# Mutating a minibinder against eIF5A

The target is eukaryotic translation initiation factor 5A (eIF5A) from Penicillium brevicompactum: MDLTDDKTTDRVVSKPVTALRKNGYVVIDERPGQIVEISRSGNEYHVVATDLATGAKLKATVADDENVDVPDVLRFDRQLLDCENGVISVRLDTGDAKDDIPLPTNEVGDRIKRLYKDEEKDVTVTFLAVMGEEIVFEGKENLQQG

The starting design is a helical minibinder of 68 residues: PRSRIEIFRSMSPEEQEAFVAGLSGGSEEEFDRRYDALIEEAKEQLDWDAFFRLQDLASEYFAALAAQ

Modelled complex:
């Protein structure tokens, strides 16, 4: 792990399955997922989630008296410094740059590239820190503050 | 005219806590319905500040209920 940023978390907390809610988080197959659907059948819960990093579908069946792992998810914003060759650079709280962050090959990555390169805007990138990973979650144009 | 999400963001932190707790209307099903609608509105507006704040508050609310 060569991360040198000032925001990380690998914290996971055990909680009763009955505490899970749609749009909350859960660990399935050692992956952090955001819950899309929870259904109950008898004494079991069927949980469907989307992998926060890959978008893959995650599923689990959990007895109603069992615990599940819930990852801690931290949100943080960074100023975009550069977007080139499929990677981005952002400014850390220290003032230093963090380089070579993969630009997502999805709508979020396309939006970041469009805003920064085509429209020449100041861009804020929102990251999620979860289970030792930093995930590019969104990008938006900065609003000026007076 | 102010949207529900715009109103939510104008609240103090304490008002936001009370707002989310008040979504229940007396049942978890009502809470889930109202909460889901607000989350979807925040997503549609690309208002990620509101999205994550609502998410944090809902998590805290249910954690507090479980501790009772």
């Amino acid at each position: 792990m060569d991360l040198t940023d000032d925001k990380t978390t690998d914290r996971v907390v055990s909680k009763p399955v009955t505490a899970l809610r749609k749009n909350g988080y859960v660990v399935i197959d050692e992956r952090p997922g955001q819950i899309v659907e929870i259904s109950r059948s008898g004494n079991e819960y069927h949980v469907v989630a989307t992998d926060l990093a890959t978008g893959a579908k995650l599923k689990a069946t959990v007895a109603d008296d069992e615990n599940v792992d819930v990852p801690d998810v931290l949100r943080f914003d960074r100023q975009l410094l550069d977007c080139e060759n499929g990677v981005i650079s952002v400014r850390l709280d220290t003032g230093d740059a963090k380089d070579d962050i993969p630009l997502p090959t999805n709508e979020v990555g396309d939006r970041i590239k469009r805003l920064y390169k085509d429209e020449e805007k100041d861009v804020t990138v929102t990251f999620l820190a979860v289970m030792g990973e930093e995930i590019v979650f969104e990008g938006k144009e900065n609003l000026q503050q007076g | 005219p102010r949207s529900r999400i715009e109103i939510f963001r104008s609240m103090s932190p304490e008002e936001q806590e009370a707002f989310v707790a008040g979504l229940s209307g007396g049942s978890e099903e009502e809470f889930d319905r109202r909460y889901d609608a607000l989350i979807e509105e925040a997503k549609e507006q690309l208002d990620w500040d509101a999205f994550f704040r609502l998410q944090d508050l809902a998590s805290e609310y249910f954690a507090a209920l479980a501790a009772q």

The site consists mostly of strands. Target Y25, L128 and F137 offer hydrophobic surface near the charged R75, E138 and K140, while R21 and K22 sit in a loop leading to N23. The binder approaches with helices 3 and 4.

All structures and binding effects here are computed, and none has been tested by experiment. Each variant is made from the parent, meaning the best design so far.

## A63V

Binder A63, in helix 4, makes no lasting contact with the target. For this binder, A63V is predicted to help binding, and it becomes the parent. V63 rests against target K15, and binder L46 gains contacts with target E138 and K140. The larger side chain probably reaches surface that alanine cannot.

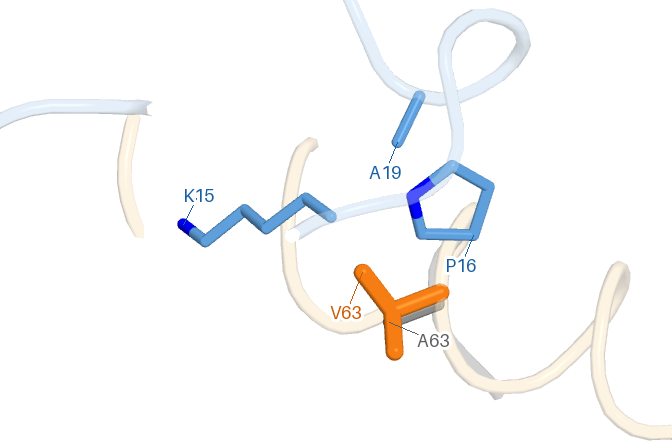
A63V near target K15, P16 and A19, with the old binder overlaid on the new pose (old side chain gray, new orange, target blue). Throughout, dashed lines are the polar contacts of just the one model drawn; a bond that most other predictions lack is treated as absent in the text.

## F52V

Binder F52, in helix 4, nestles among target Y25, R75, L128 and F137. In this model, F52V appears to leave the binder far worse at binding, so the parent stays. No reliable bound arrangement emerges. Valine is probably too small to span these residues.

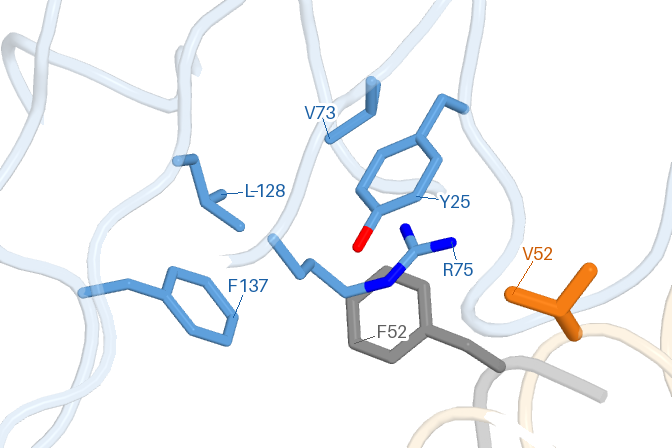
F52V with target Y25, V73, R75, L128 and F137.

## F51W

Next consider F51W, which enlarges a helix 4 ring lying against target N23. The prediction is much weaker binding, and F51 is kept. The variant cannot be placed with confidence, perhaps because the indole is too bulky here.

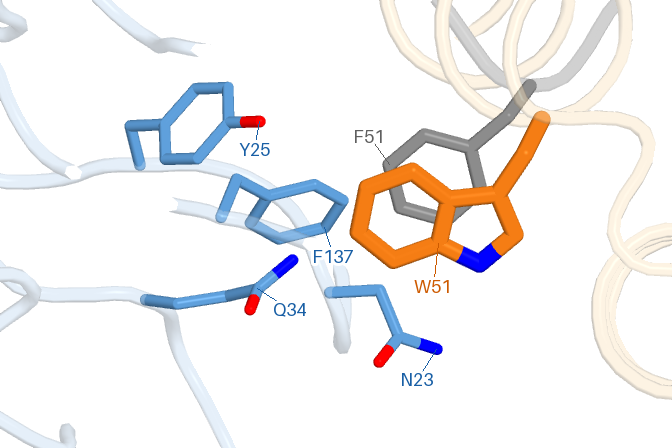
F51W with target N23, Y25, Q34 and F137.

## D36E

Binder D36, in helix 3, only grazes target K22. The computed effect of D36E is about neutral, and the parent stays. Glutamate also just brushes K22, suggesting a peripheral position. Elsewhere, binder E40 gains a hydrogen bond to target N23, and binder W48 loses contact with target R75.

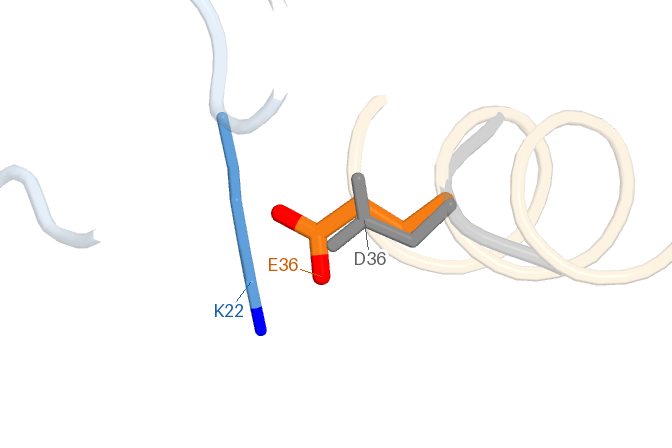
D36E beside target K22.

## F62L

Binder F62, in helix 4, lies against target A19 and R21. If F62L is applied, binding is expected to rise greatly, so this variant becomes the parent. Leucine keeps both partners, while binder E40 and Q55 gain hydrogen bonds to target N23 and Y25, respectively. A smaller side chain may let the helices settle more comfortably.

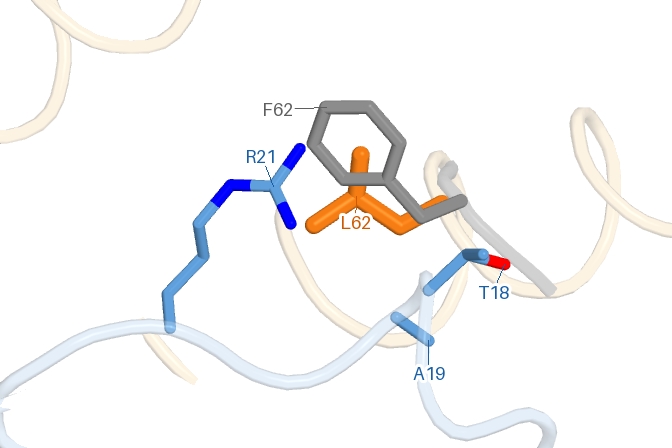
F62L with target T18, A19 and R21.

## D32Q

Binder D32, in helix 3, presses against target R21 and forms a salt bridge with it. D32Q seems to hurt predicted binding badly and is dropped. No dependable pose is found. Losing the negative charge opposite the arginine may contribute, as may the longer side chain.

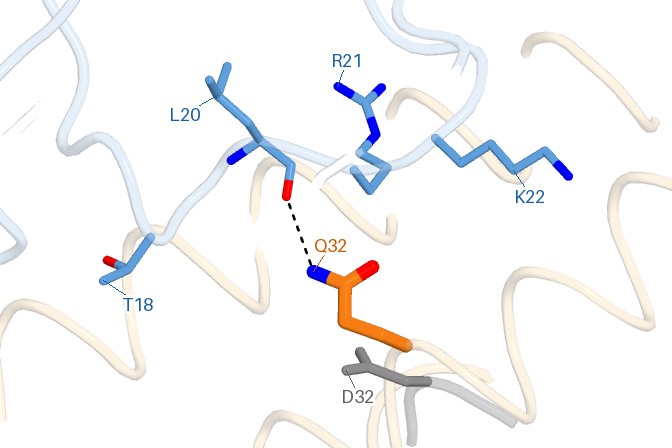
D32Q with target T18, L20, R21 and K22.

## L62I

Binder L62 touches target A19 and R21. For this binder, L62I is predicted to hinder binding severely, so leucine stays. Isoleucine meets the same partners, but binder L46 loses its packing and backbone hydrogen bond with target K140. The local contacts do not explain the result, though branching nearer the backbone might alter how the helix sits.

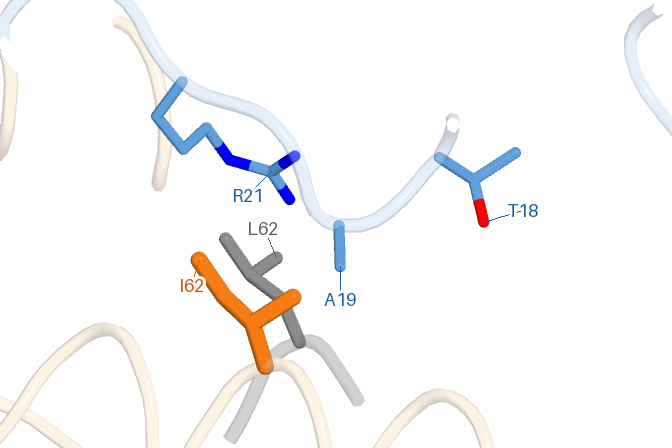
L62I with target T18, A19 and R21.

## F51N and F52Y

Binder F51 contacts target N23, and binder F52 contacts target Y25, R75, L128 and F137. In the model, F51N with F52Y leaves a far poorer binder, and neither is kept. The bound position is uncertain. Both mutations add polarity where hydrophobic packing may be needed, but their effects cannot be separated.

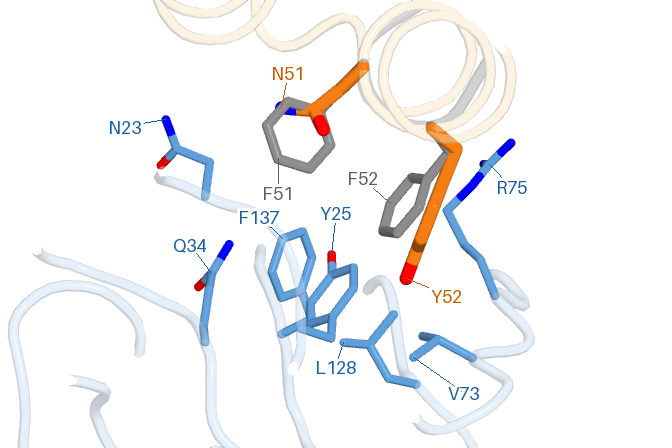
F51N and F52Y overlaid on the parent's pose, with target residues including N23, Y25, R75 and F137.

## Y35Q and W48I

Binder Y35, in helix 3, leans on target R21, and binder W48, in helix 4, covers target F137 and E138. For Y35Q with W48I, the prediction is sharply reduced binding, and the parent stays.

The binder shifts: Q35 hydrogen bonds to target N23, and I48 meets target T126 and E138. Other contacts form too, but binder E28 and D32 lose their salt bridges to target R21. The new contacts apparently cannot make up for the old ones.

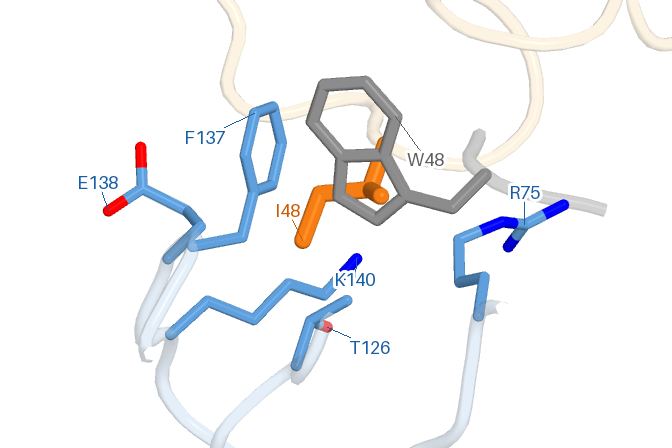
W48I with target R75, T126, F137, E138 and K140.

## E28K

Binder E28, in helix 3, forms a salt bridge with target R21. E28K is computed to be strongly unfavorable and is discarded. Lysine only skims target T18 and L20, and binder D32 and L46 lose packing against target R21 and K140, respectively. Reversing the charge probably turns attraction to the arginine into repulsion.

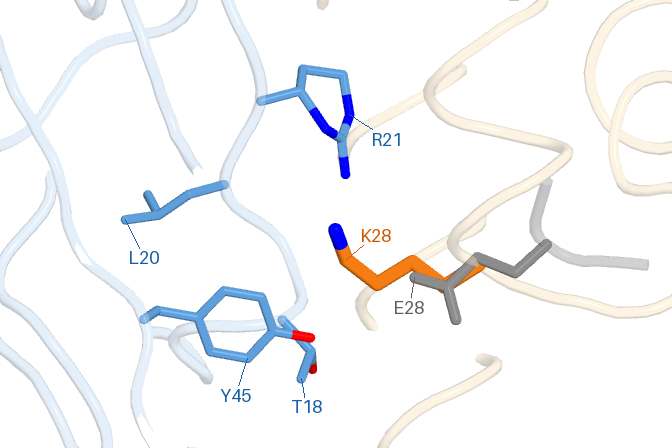
E28K with target T18, L20, R21 and Y45.

## F52L

Binder F52 spans target Y25, R75, L128 and F137. With F52L, binding is expected to fall steeply, so phenylalanine remains. As with valine, no convincing complex emerges. Hydrophobicity alone seems insufficient, and the patch may need the breadth of a phenyl ring.

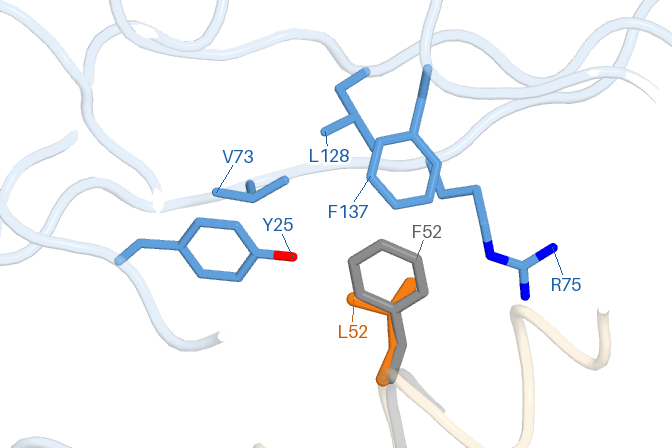
F52L overlaid on the parent's pose, with target Y25, V73, R75, L128 and F137.

## E40V and W48F

Binder E40, in helix 3, hydrogen bonds to target N23, while binder W48 lies on target F137 and E138. Together, E40V and W48F seem to hurt modelled binding greatly, and both are dropped.

V40 has no persistent partner, whereas F48 touches target T126, F137, E138 and K140. Binder I39, L46 and Q55 each lose some packing. The wider interface may loosen even as one residue gains neighbors, and either mutation could be responsible.

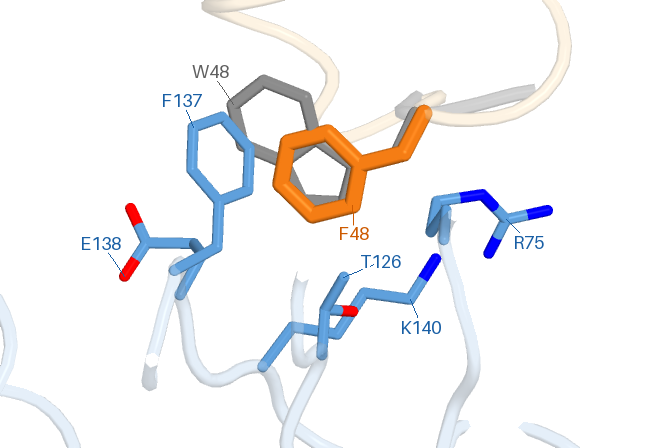
W48F with target R75, T126, F137, E138 and K140.

## D32E and E40D

Binder D32 pairs with target R21, and binder E40 with target N23. For this binder, D32E with E40D is predicted to hinder binding heavily, and the parent stays. The variant has no trustworthy pose. Both charges are preserved, so side-chain length probably matters at one or both positions.

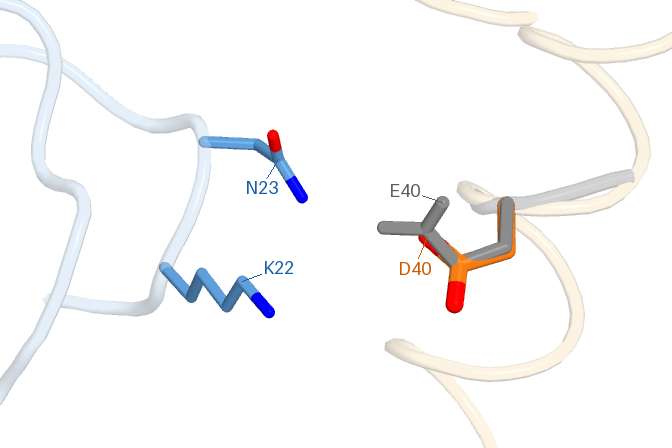
E40D overlaid on the parent's pose, with target K22 and N23.

## D49N

Binder D49, in helix 4, forms a salt bridge with target R75. In this model, D49N appears to weaken binding, so aspartate is retained. Asparagine still hydrogen bonds to R75, but a neutral amide likely attracts it less. Binder E28 also loses its bridge to target R21, and binder L46 its contact with target E138.

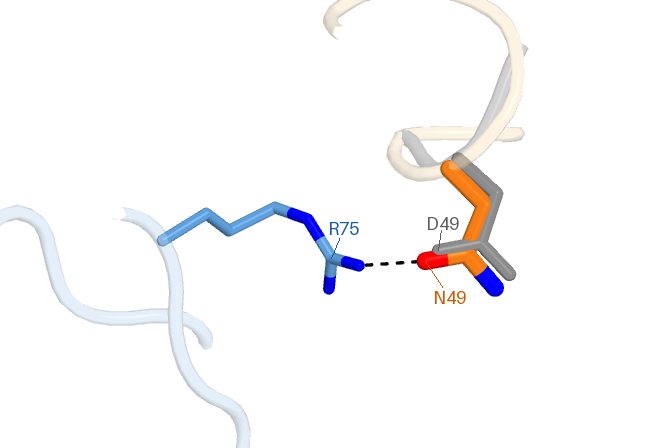
D49N beside target R75.

## L46K and V63A

Binder L46, in the loop between helices 3 and 4, touches target E138 and K140 and makes a backbone hydrogen bond to the latter. Binder V63 touches target K15. For L46K with V63A, the prediction is far weaker binding, and neither is kept.

Neither new residue holds a target contact, and binder S59 and L62 lose theirs. Binder E40 and W48 gain polar interactions, but binder D49 approaches the like-charged target D77. Undoing the earlier valine mutation probably explains some of the loss, so lysine's share is unclear.

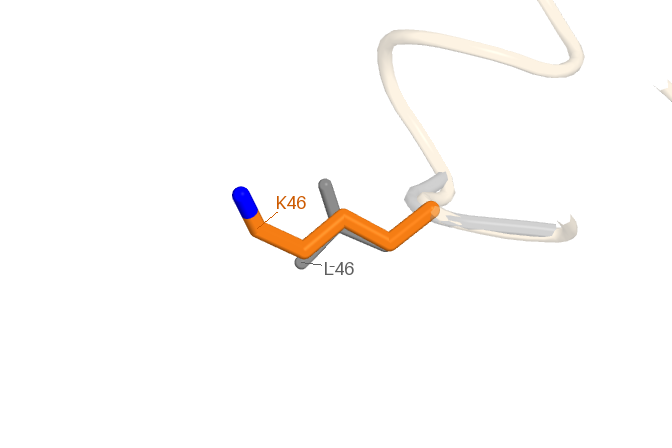
L46K with the old binder overlaid on the new pose and no target residue near enough to draw.

## K43M and L46M

Binder K43, in helix 3, hydrogen bonds to target N23, and binder L46 lies against target E138 and K140. K43M with L46M is computed to be favorable, and both are carried forward.

M43 now packs against target N23, which also loses its hydrogen bond with binder E40. M46 touches target R111 and K140, keeping the backbone bond. Flexible methionines may fit well along these side chains, although neither mutation can be credited alone.

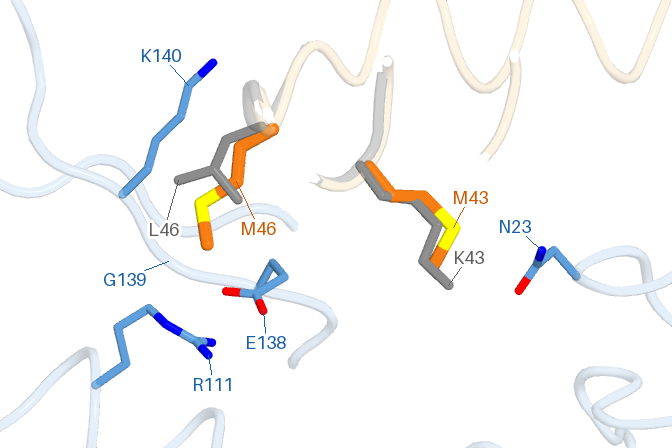
K43M and L46M with target N23, R111, E138, G139 and K140.

## A66W

Binder A66, in helix 4, sits against target P16. If A66W is applied, binding is expected to drop sharply, so alanine stays. Tryptophan still touches P16, and binder M46 gains target E138, but binder F51, F52 and L62 each lose some packing, and binder D49 nears target D77. The large ring may lever the helix out of position.

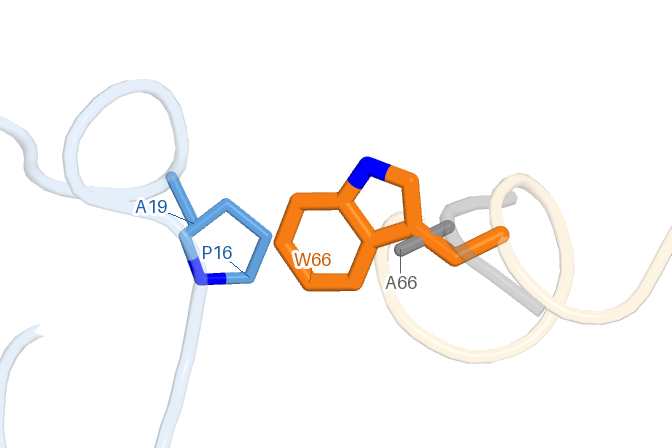
A66W near target P16 and A19, with the old binder overlaid on the new pose.

## The resulting design

The best design carries K43M, L46M, F62L and A63V. Its interface is modelled with confidence, and it is predicted to bind far better than the start.

Its sequence is: PRSRIEIFRSMSPEEQEAFVAGLSGGSEEEFDRRYDALIEEAMEQMDWDAFFRLQDLASEYLVALAAQ

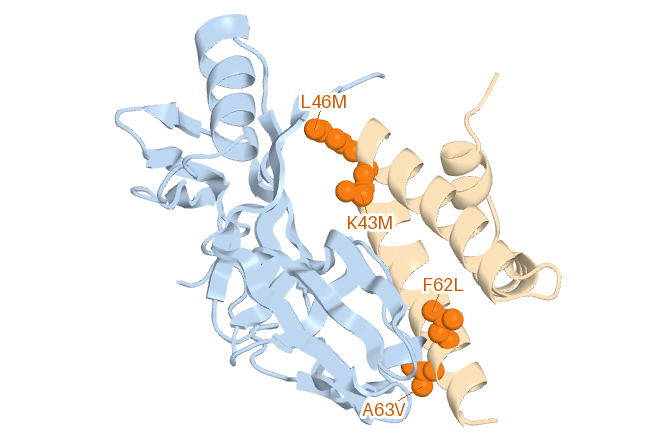
The whole final complex, with the target pale blue, the binder pale orange and the mutated side chains as orange spheres.

## What this target wants

The predictions favor phenylalanine at binder position 52, against target Y25, R75, L128 and F137, with binder F51 beside it. Binder W48 and Y35 also seem worth keeping, though they change only in double mutants. Acidic residues suit the arginines at either side: binder E28 and D32 for target R21, and binder D49 for target R75.

Around these, the models prefer nonpolar side chains of modest size: leucine at 62 against target A19 and R21, valine at 63 against target K15, and alanine at 66 against target P16. Methionines at 43 and 46 are favored as a pair, alongside hydrogen bonds from binder Q55 to target N23 and Y25.

The predictions argue against removing or reversing the charges facing R21 and R75, shrinking the ring at 52, adding tryptophan at 51 or 66, and treating isoleucine as equivalent to leucine at 62.